# A nanobody against a cyclophilin TM1367-like domain-containing protein

Target sequence (possibly a single domain of the protein): MKLRIKSDSLRIRVGRSELERFLREGRIEDTIHFGAAPEARLTYALEASPVEAAQTQVRYSPQEVAVVLTPGQIRQWNQKEEVGVYTQVPLAPGSALEVVVEKDFACLDRDDEDNKDTFANPHTTACQAG

Starting nanobody (VHH) sequence: QVQLVESGGGLVRTGGSLRLSCAASGSTSNIFLYKWYRQAPGLQREWIATILIFGVITYASSVEGRFTGSRENEETVYLYLNNLEPEDTAVYYCEVRLGPRGRSYWGQGTQVTVSS

Modelled complex:
Amino acid sequence: MKLRIKSDSLRIRVGRSELERFLREGRIEDTIHFGAAPEARLTYALEASPVEAAQTQVRYSPQEVAVVLTPGQIRQWNQKEEVGVYTQVPLAPGSALEVVVEKDFACLDRDDEDNKDTFANPHTTACQAG
Amino acid sequence: QVQLVESGGGLVRTGGSLRLSCAASGSTSNIFLYKWYRQAPGLQREWIATILIFGVITYASSVEGRFTGSRENEETVYLYLNNLEPEDTAVYYCEVRLGPRGRSYWGQGTQVTVSS
């Protein structure tokens, strides 16, 4: 699962097997470790809301960033044609956290930031966005 | 503690239908999801469906279009098995999970047998 943070913008991209696991388990996560201490880590997660919430939530603690999708967003995103969920979380008046959750399709025309970590697609000569 | 009881299994002919039920009892306030599995003799357990509480139902590709999950309430879910084939013969299990990272509980299973 890929996490991109740029200012007040948060993007998660999931591969096909990760999306299948998310839909089956209701939560997927990865953890990065910055050192040997137990607290020197960050878990980033995608989670289904157990409540029919009107808005996407981002649950934050010092060791966790979880994007919590509503049931409606998951139903819509699970459609074949849907690339992702594009929403905002209000911060202050006139300010918002941009939140993007997308399917990670390998692309032949790769942007440097989007494709630096992908070597797994044997069909790198053919790619479609979305 | 949570207890699960599956029911509704039985013998049915090819092309027939069944409704399986999964009833949870005990400390059920934190149910996050239900899952349906099946296991045929000599094979590994196969995930069939996930019923997210208050929301989304997802299916394995092998049963999509033939099987339908539903939730009656927080403590009862169903699996409707339609257009059954002999290959669907298995013990069907229900799992419940408390919280997104919480403990899971399983029932004893219900036998489904599809004859030609």

The site combined three stretches of the target: Leu23 to Glu29, running from a helix through a loop into a strand; Glu47 to Glu52, a strand and loop; and a helix bearing Pro71, Ile74 and Arg75. Residues are numbered sequentially along each chain, without an antibody numbering scheme.

In the starting binder, Lys35 and Arg97 formed salt bridges with target Glu25, while Thr50 and Thr58 hydrogen-bonded to the backbone of target Arg24 and Leu23, respectively. Hydrophobic CDR2 residues covered the other two stretches.

All complex structures were predicted, and effects on binding were inferred from computed assessments of their interfaces rather than measured. Each trial was compared with the parent sequence, meaning the best design up to that point.

## The CDR1 and CDR2 surface facing target Gly26, Ala48 and Pro50

In trial 1, the CDR2 substitution Phe54Leu was predicted to be tolerated, with no clear gain, and was not kept. Leucine retained the phenylalanine's contacts with target Pro50 and Val51 and added Ser49 and Pro71. However, binder Leu52 lost contact with target Ala48, and binder Val56 with target Arg75, so gains and losses may have cancelled.

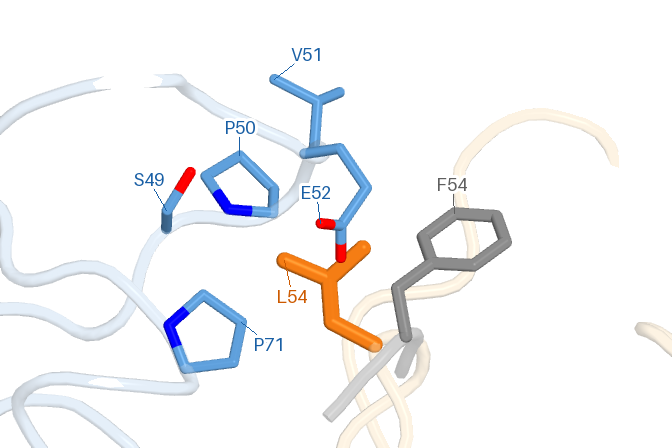
Phe54Leu near target Ser49, Pro50, Val51 and Pro71, with the old side chain gray, the new one orange and target residues blue. Only one of the repeated predictions is pictured each time, with dashes for its possible hydrogen bonds; a bond that most other predictions lack is treated as absent in the text.

Trial 2, Phe32Ile in CDR1, was predicted to be damaging. The phenylalanine had rested against target Gly26, whereas the isoleucine variant could not be placed reliably on the target. Glycine leaves its backbone exposed, which may suit a flat ring better than a branched side chain.

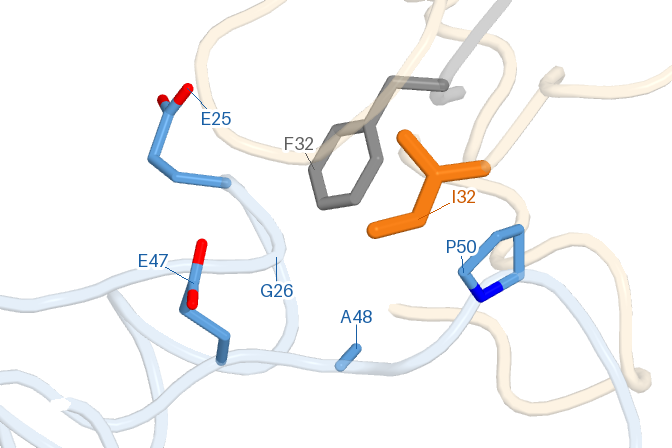
Phe32Ile with target Gly26, Ala48 and Pro50.

The prediction for Leu52Asn, in trial 3, was severely damaging. Leucine had touched target Ala48, and with asparagine no dependable binding arrangement emerged. The two side chains are similar in size, which suggested that a polar amide was poorly suited to this nonpolar contact.

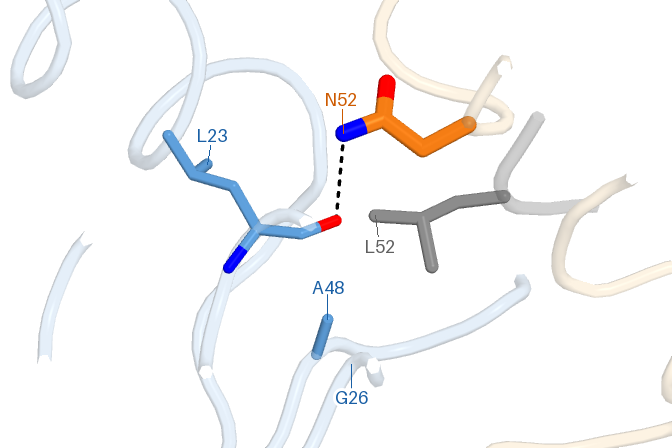
Leu52Asn with target Leu23, Gly26 and Ala48.

Trial 4 introduced Phe32Tyr, which was predicted to be advantageous. Tyrosine kept the contact with target Gly26, extended its packing to Ala48 and Pro50, and hydrogen-bonded to the backbone of Gly26 and Ala48. Its hydroxyl can both donate and accept hydrogen bonds, and probably helped it bridge two stretches of the target. This variant became the parent sequence.

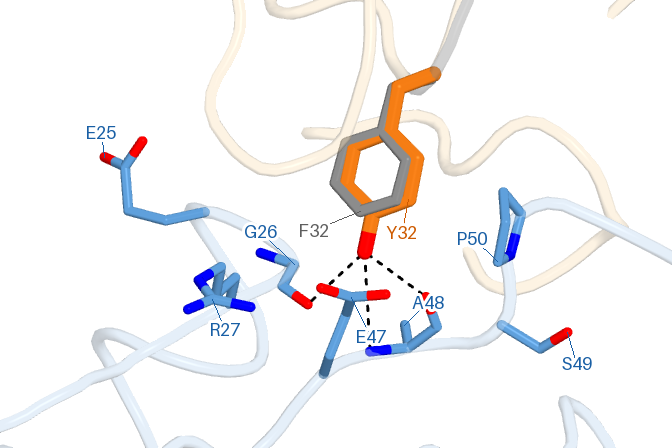
Phe32Tyr beside target Gly26, Ala48 and Pro50.

## The charged patch at target Arg24 and Glu25

Lys35Arg, tested in trial 5, was predicted to be damaging. Both residues formed a salt bridge with target Glu25, so the contacts did not explain the difference. The bulkier guanidinium group may have fitted less well.

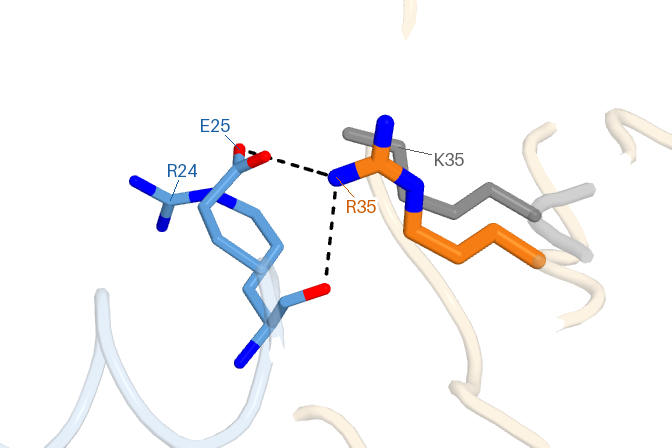
Lys35Arg beside target Arg24 and Glu25.

In trial 6, Lys35Asp was predicted to be strongly damaging. The salt bridge with target Glu25 gave way to one with Arg24, and the binder shifted on the target. Although new contacts formed with target Leu23 and Arg24, binder Tyr32 lost its hydrogen bond to target Ala48 and its packing against Pro50, and binder Trp47 left target Arg24. The reversed charge apparently found a partner at the expense of the surrounding interface. Lys35 was retained.

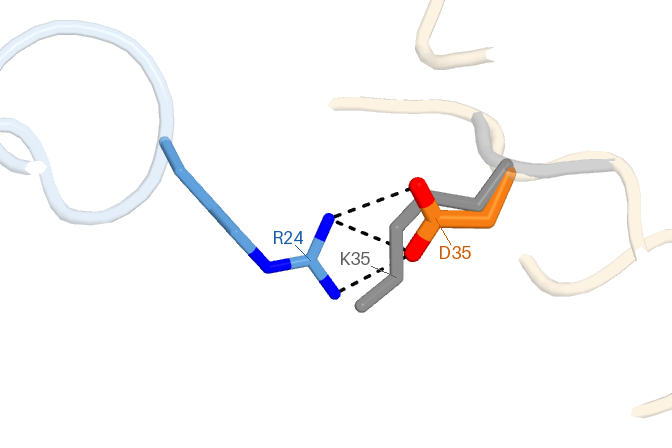
Lys35Asp near target Arg24, with the old binder superimposed on the new pose.

## CDR2 along the target's Ser49 to Glu52 loop

Trial 7 repeated Phe54Leu, now alongside Tyr32, and it was again predicted to be tolerated without benefit. In this parent sequence, Phe54 touched target Pro50, Val51 and Glu52, and its backbone hydrogen-bonded to target Arg75. Leucine exchanged the Glu52 and Arg75 interactions for packing against target Ser49 and Pro71, seemingly an even trade. Phe54 stayed.

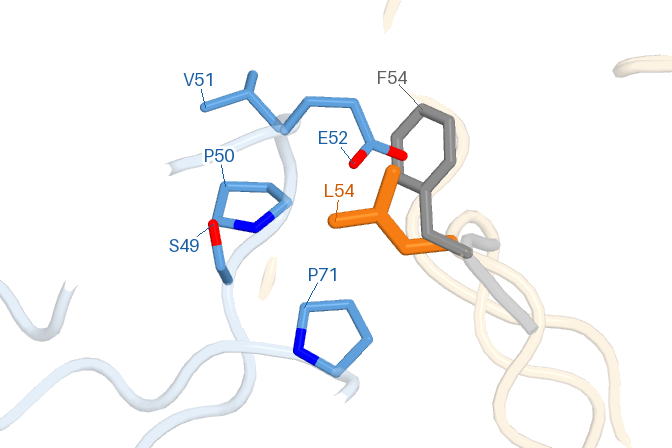
Phe54Leu with target Ser49 to Glu52 and Pro71.

A damaging effect was predicted for Phe54Trp in trial 8. Tryptophan hydrogen-bonded to the backbone of target Ser49 and lay against Ser49, Pro50, Pro71 and Ile74. It gave up target Val51, Glu52 and Arg75, however, and binder Val56 lost contact with target Pro71. Since leucine was tolerated, the larger indole may have crowded its neighbor.

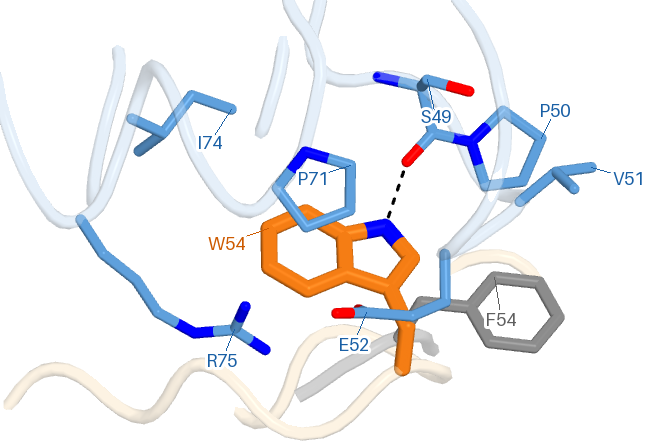
Phe54Trp among target Ser49, Pro50, Pro71 and Ile74.

Leu52Ile, in trial 9, was predicted to be advantageous. Leucine had contacted target Ala48, and isoleucine reached Pro50 as well. Binder Trp47 gained a contact with target Leu23, while binder Phe54 lost those with target Pro50 and Glu52. Moving the branch closer to the backbone plausibly improved the fit while preserving hydrophobicity. The parent sequence now carried Phe32Tyr/Leu52Ile.

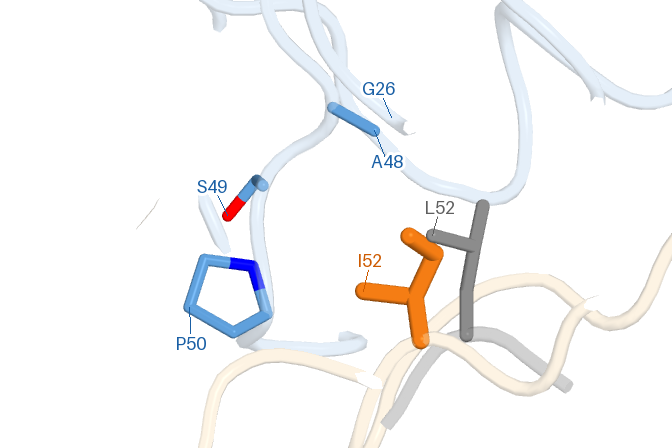
Leu52Ile beside target Ala48, Ser49 and Pro50.

## The three CDRs around target Glu47 to Pro50

Trial 10 made the CDR3 substitution Pro100Ala, which was predicted to be damaging. Alanine touched target Glu47 just as proline had, leaving no explanation in the contacts. Proline restricts the backbone and may have helped hold the loop in shape.

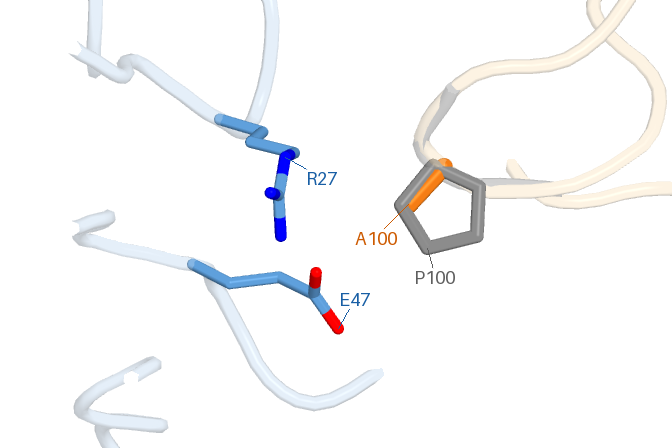
Pro100Ala with target Arg27 and Glu47.

In trial 11, Tyr32Ile was predicted to be severely damaging. It removed the residue that had hydrogen-bonded to target Gly26 and Ala48 and packed against Gly26 and Pro50, and no reliable complex was obtained. Together with trials 2 and 4, this suggested that both the ring and the hydroxyl contributed.

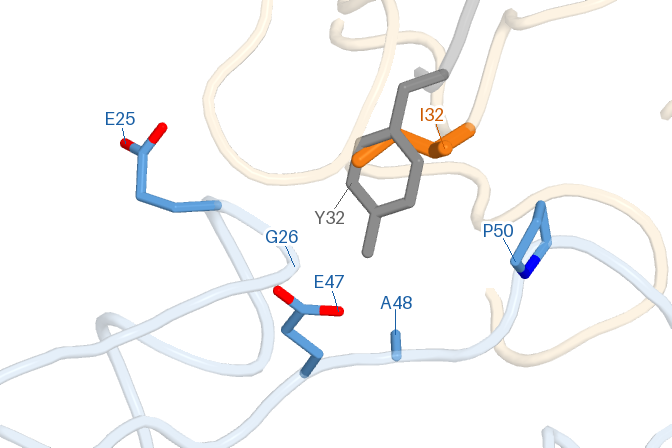
Tyr32Ile near target Gly26, Ala48 and Pro50.

Ile53Phe, the CDR2 substitution of trial 12, was predicted to be highly damaging. Isoleucine had only grazed target Pro50, whereas phenylalanine packed against it, and binder Tyr32 gained packing with target Ala48. Yet binder Lys35, Trp47 and Ile52 lost their packing with target Arg24, Leu23 and Pro50, respectively. The ring may have made its closer contact by displacing other parts of the interface.

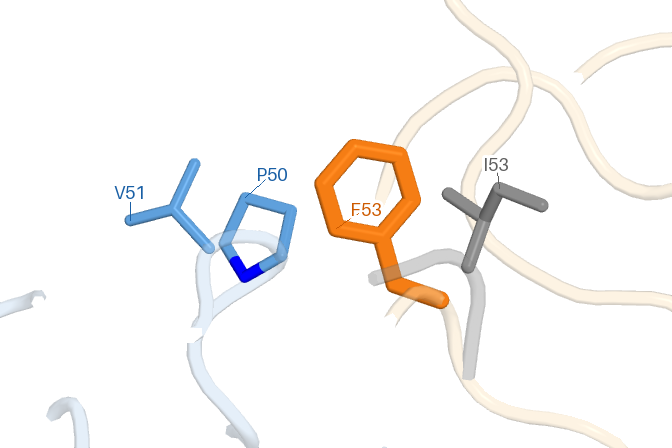
Ile53Phe beside target Pro50 and Val51.

## The contact with target Leu23 and the CDR3 loop

For trial 13, Thr58Lys, the predicted effect was damaging. Lysine still touched target Leu23 but lacked threonine's hydrogen bond to its backbone. Binder Ile53 gained contacts with target Pro50 and Pro71, and binder Pro100 with target Arg27, but the packing lost in trial 12 was lost here too. A short hydroxyl-bearing side chain was probably better placed to engage the backbone than a long, flexible one.

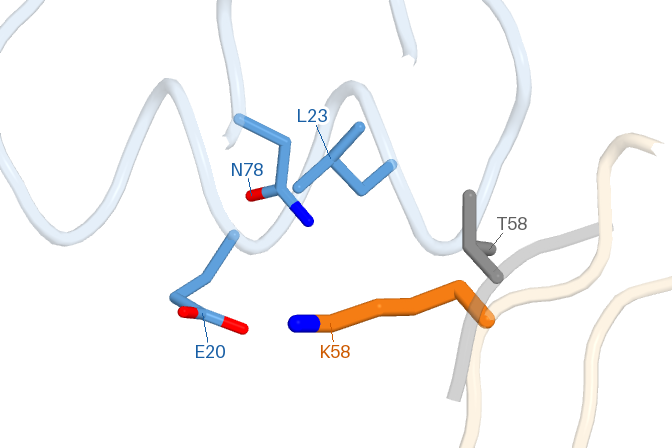
Thr58Lys with target Glu20, Leu23 and Asn78.

Trial 14, Leu98Met in CDR3, was predicted to be damaging. Neither residue made consistent contact with the target, although binder Trp47 lost its contact with target Leu23. The cause was unclear and presumably indirect, perhaps involving packing within the nanobody.

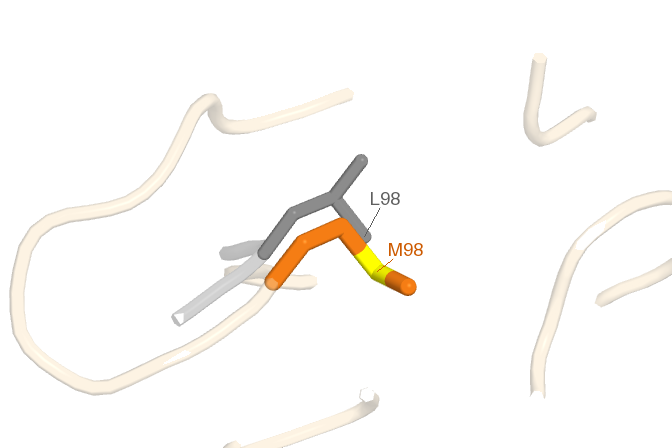
Leu98Met, with no target residue near enough to be drawn.

## Nonpolar contacts with target Glu25 and Ala48

Leu33His in CDR1 was predicted to be severely damaging in trial 15. Leucine had lain against target Glu25, and the histidine variant yielded no trustworthy placement. Glutamate has a nonpolar stem beneath its charged tip, which leucine may have matched better than a polar ring.

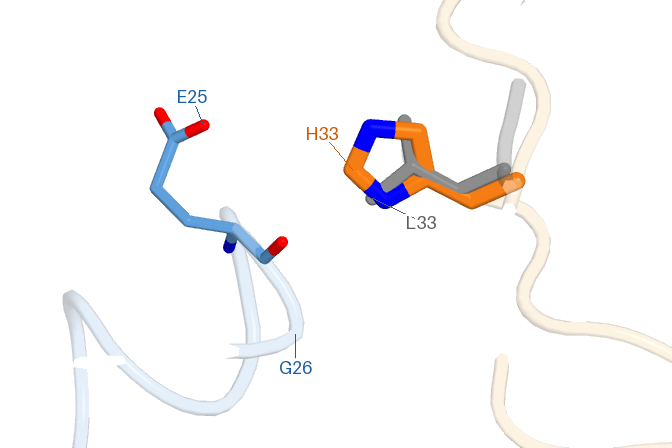
Leu33His near target Glu25 and Gly26.

In trial 16, Ile52Ser was predicted to be strongly damaging. Isoleucine's packing with target Ala48 and Pro50 disappeared, and serine found no lasting partner. Binder Tyr32, Ile53 and Phe54 picked up contacts, while binder Lys35, Trp47 and Val56 lost some. As with asparagine, the result pointed to a need for nonpolar bulk here.

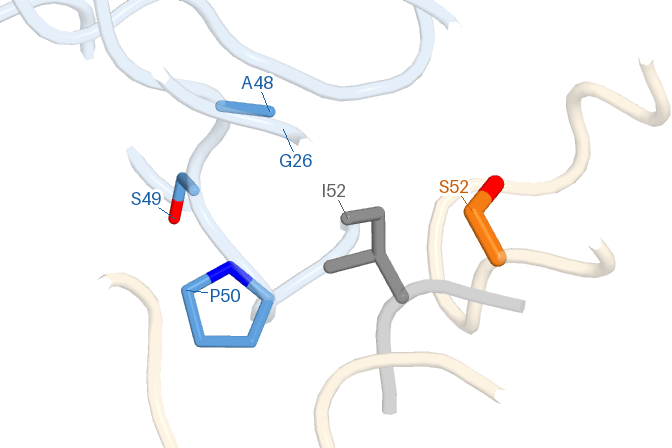
Ile52Ser with target Gly26, Ala48 and Pro50.

## The interface as a whole

The best design carried Phe32Tyr/Leu52Ile. Together these substitutions were predicted to be strongly advantageous over the starting sequence, although confidence in the modelled interface was only moderate.

Final sequence: QVQLVESGGGLVRTGGSLRLSCAASGSTSNIYLYKWYRQAPGLQREWIATIIIFGVITYASSVEGRFTGSRENEETVYLYLNNLEPEDTAVYYCEVRLGPRGRSYWGQGTQVTVSS

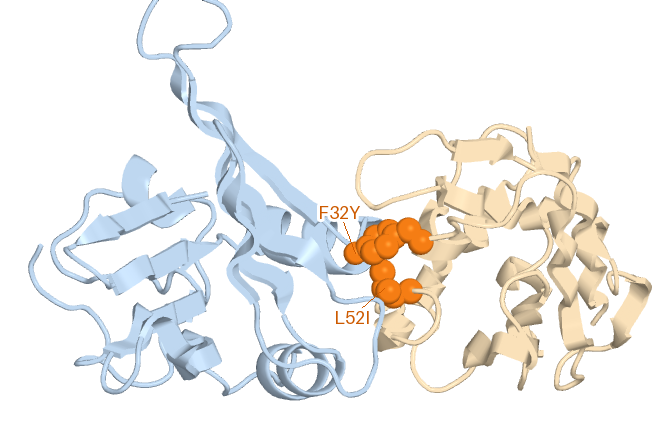
The final complex, with the target pale blue, the binder pale orange and the Phe32Tyr/Leu52Ile side chains as orange spheres.

The predictions favored a binder that bridged the target's Gly26 and Ala48 backbone with tyrosine at position 32 and covered target Ala48 and Pro50 with isoleucine at 52. At target Glu25, they favored binder Leu33 for packing and Lys35 for charge pairing. They also preferred a hydrogen-bonding threonine at binder position 58, leucine at 98 and proline at 100, while position 54 accepted phenylalanine or leucine. Binder Trp47, Thr50, Val56, Arg97 and Arg101 supplied further contacts but were never varied.

The changes to avoid in the binder, on these predictions, were isoleucine in place of the ring at 32, polar residues at 52, histidine at 33, larger rings at 53 or 54, and arginine or especially aspartate at 35. New contacts tended not to help when the surrounding interface was disturbed to make them.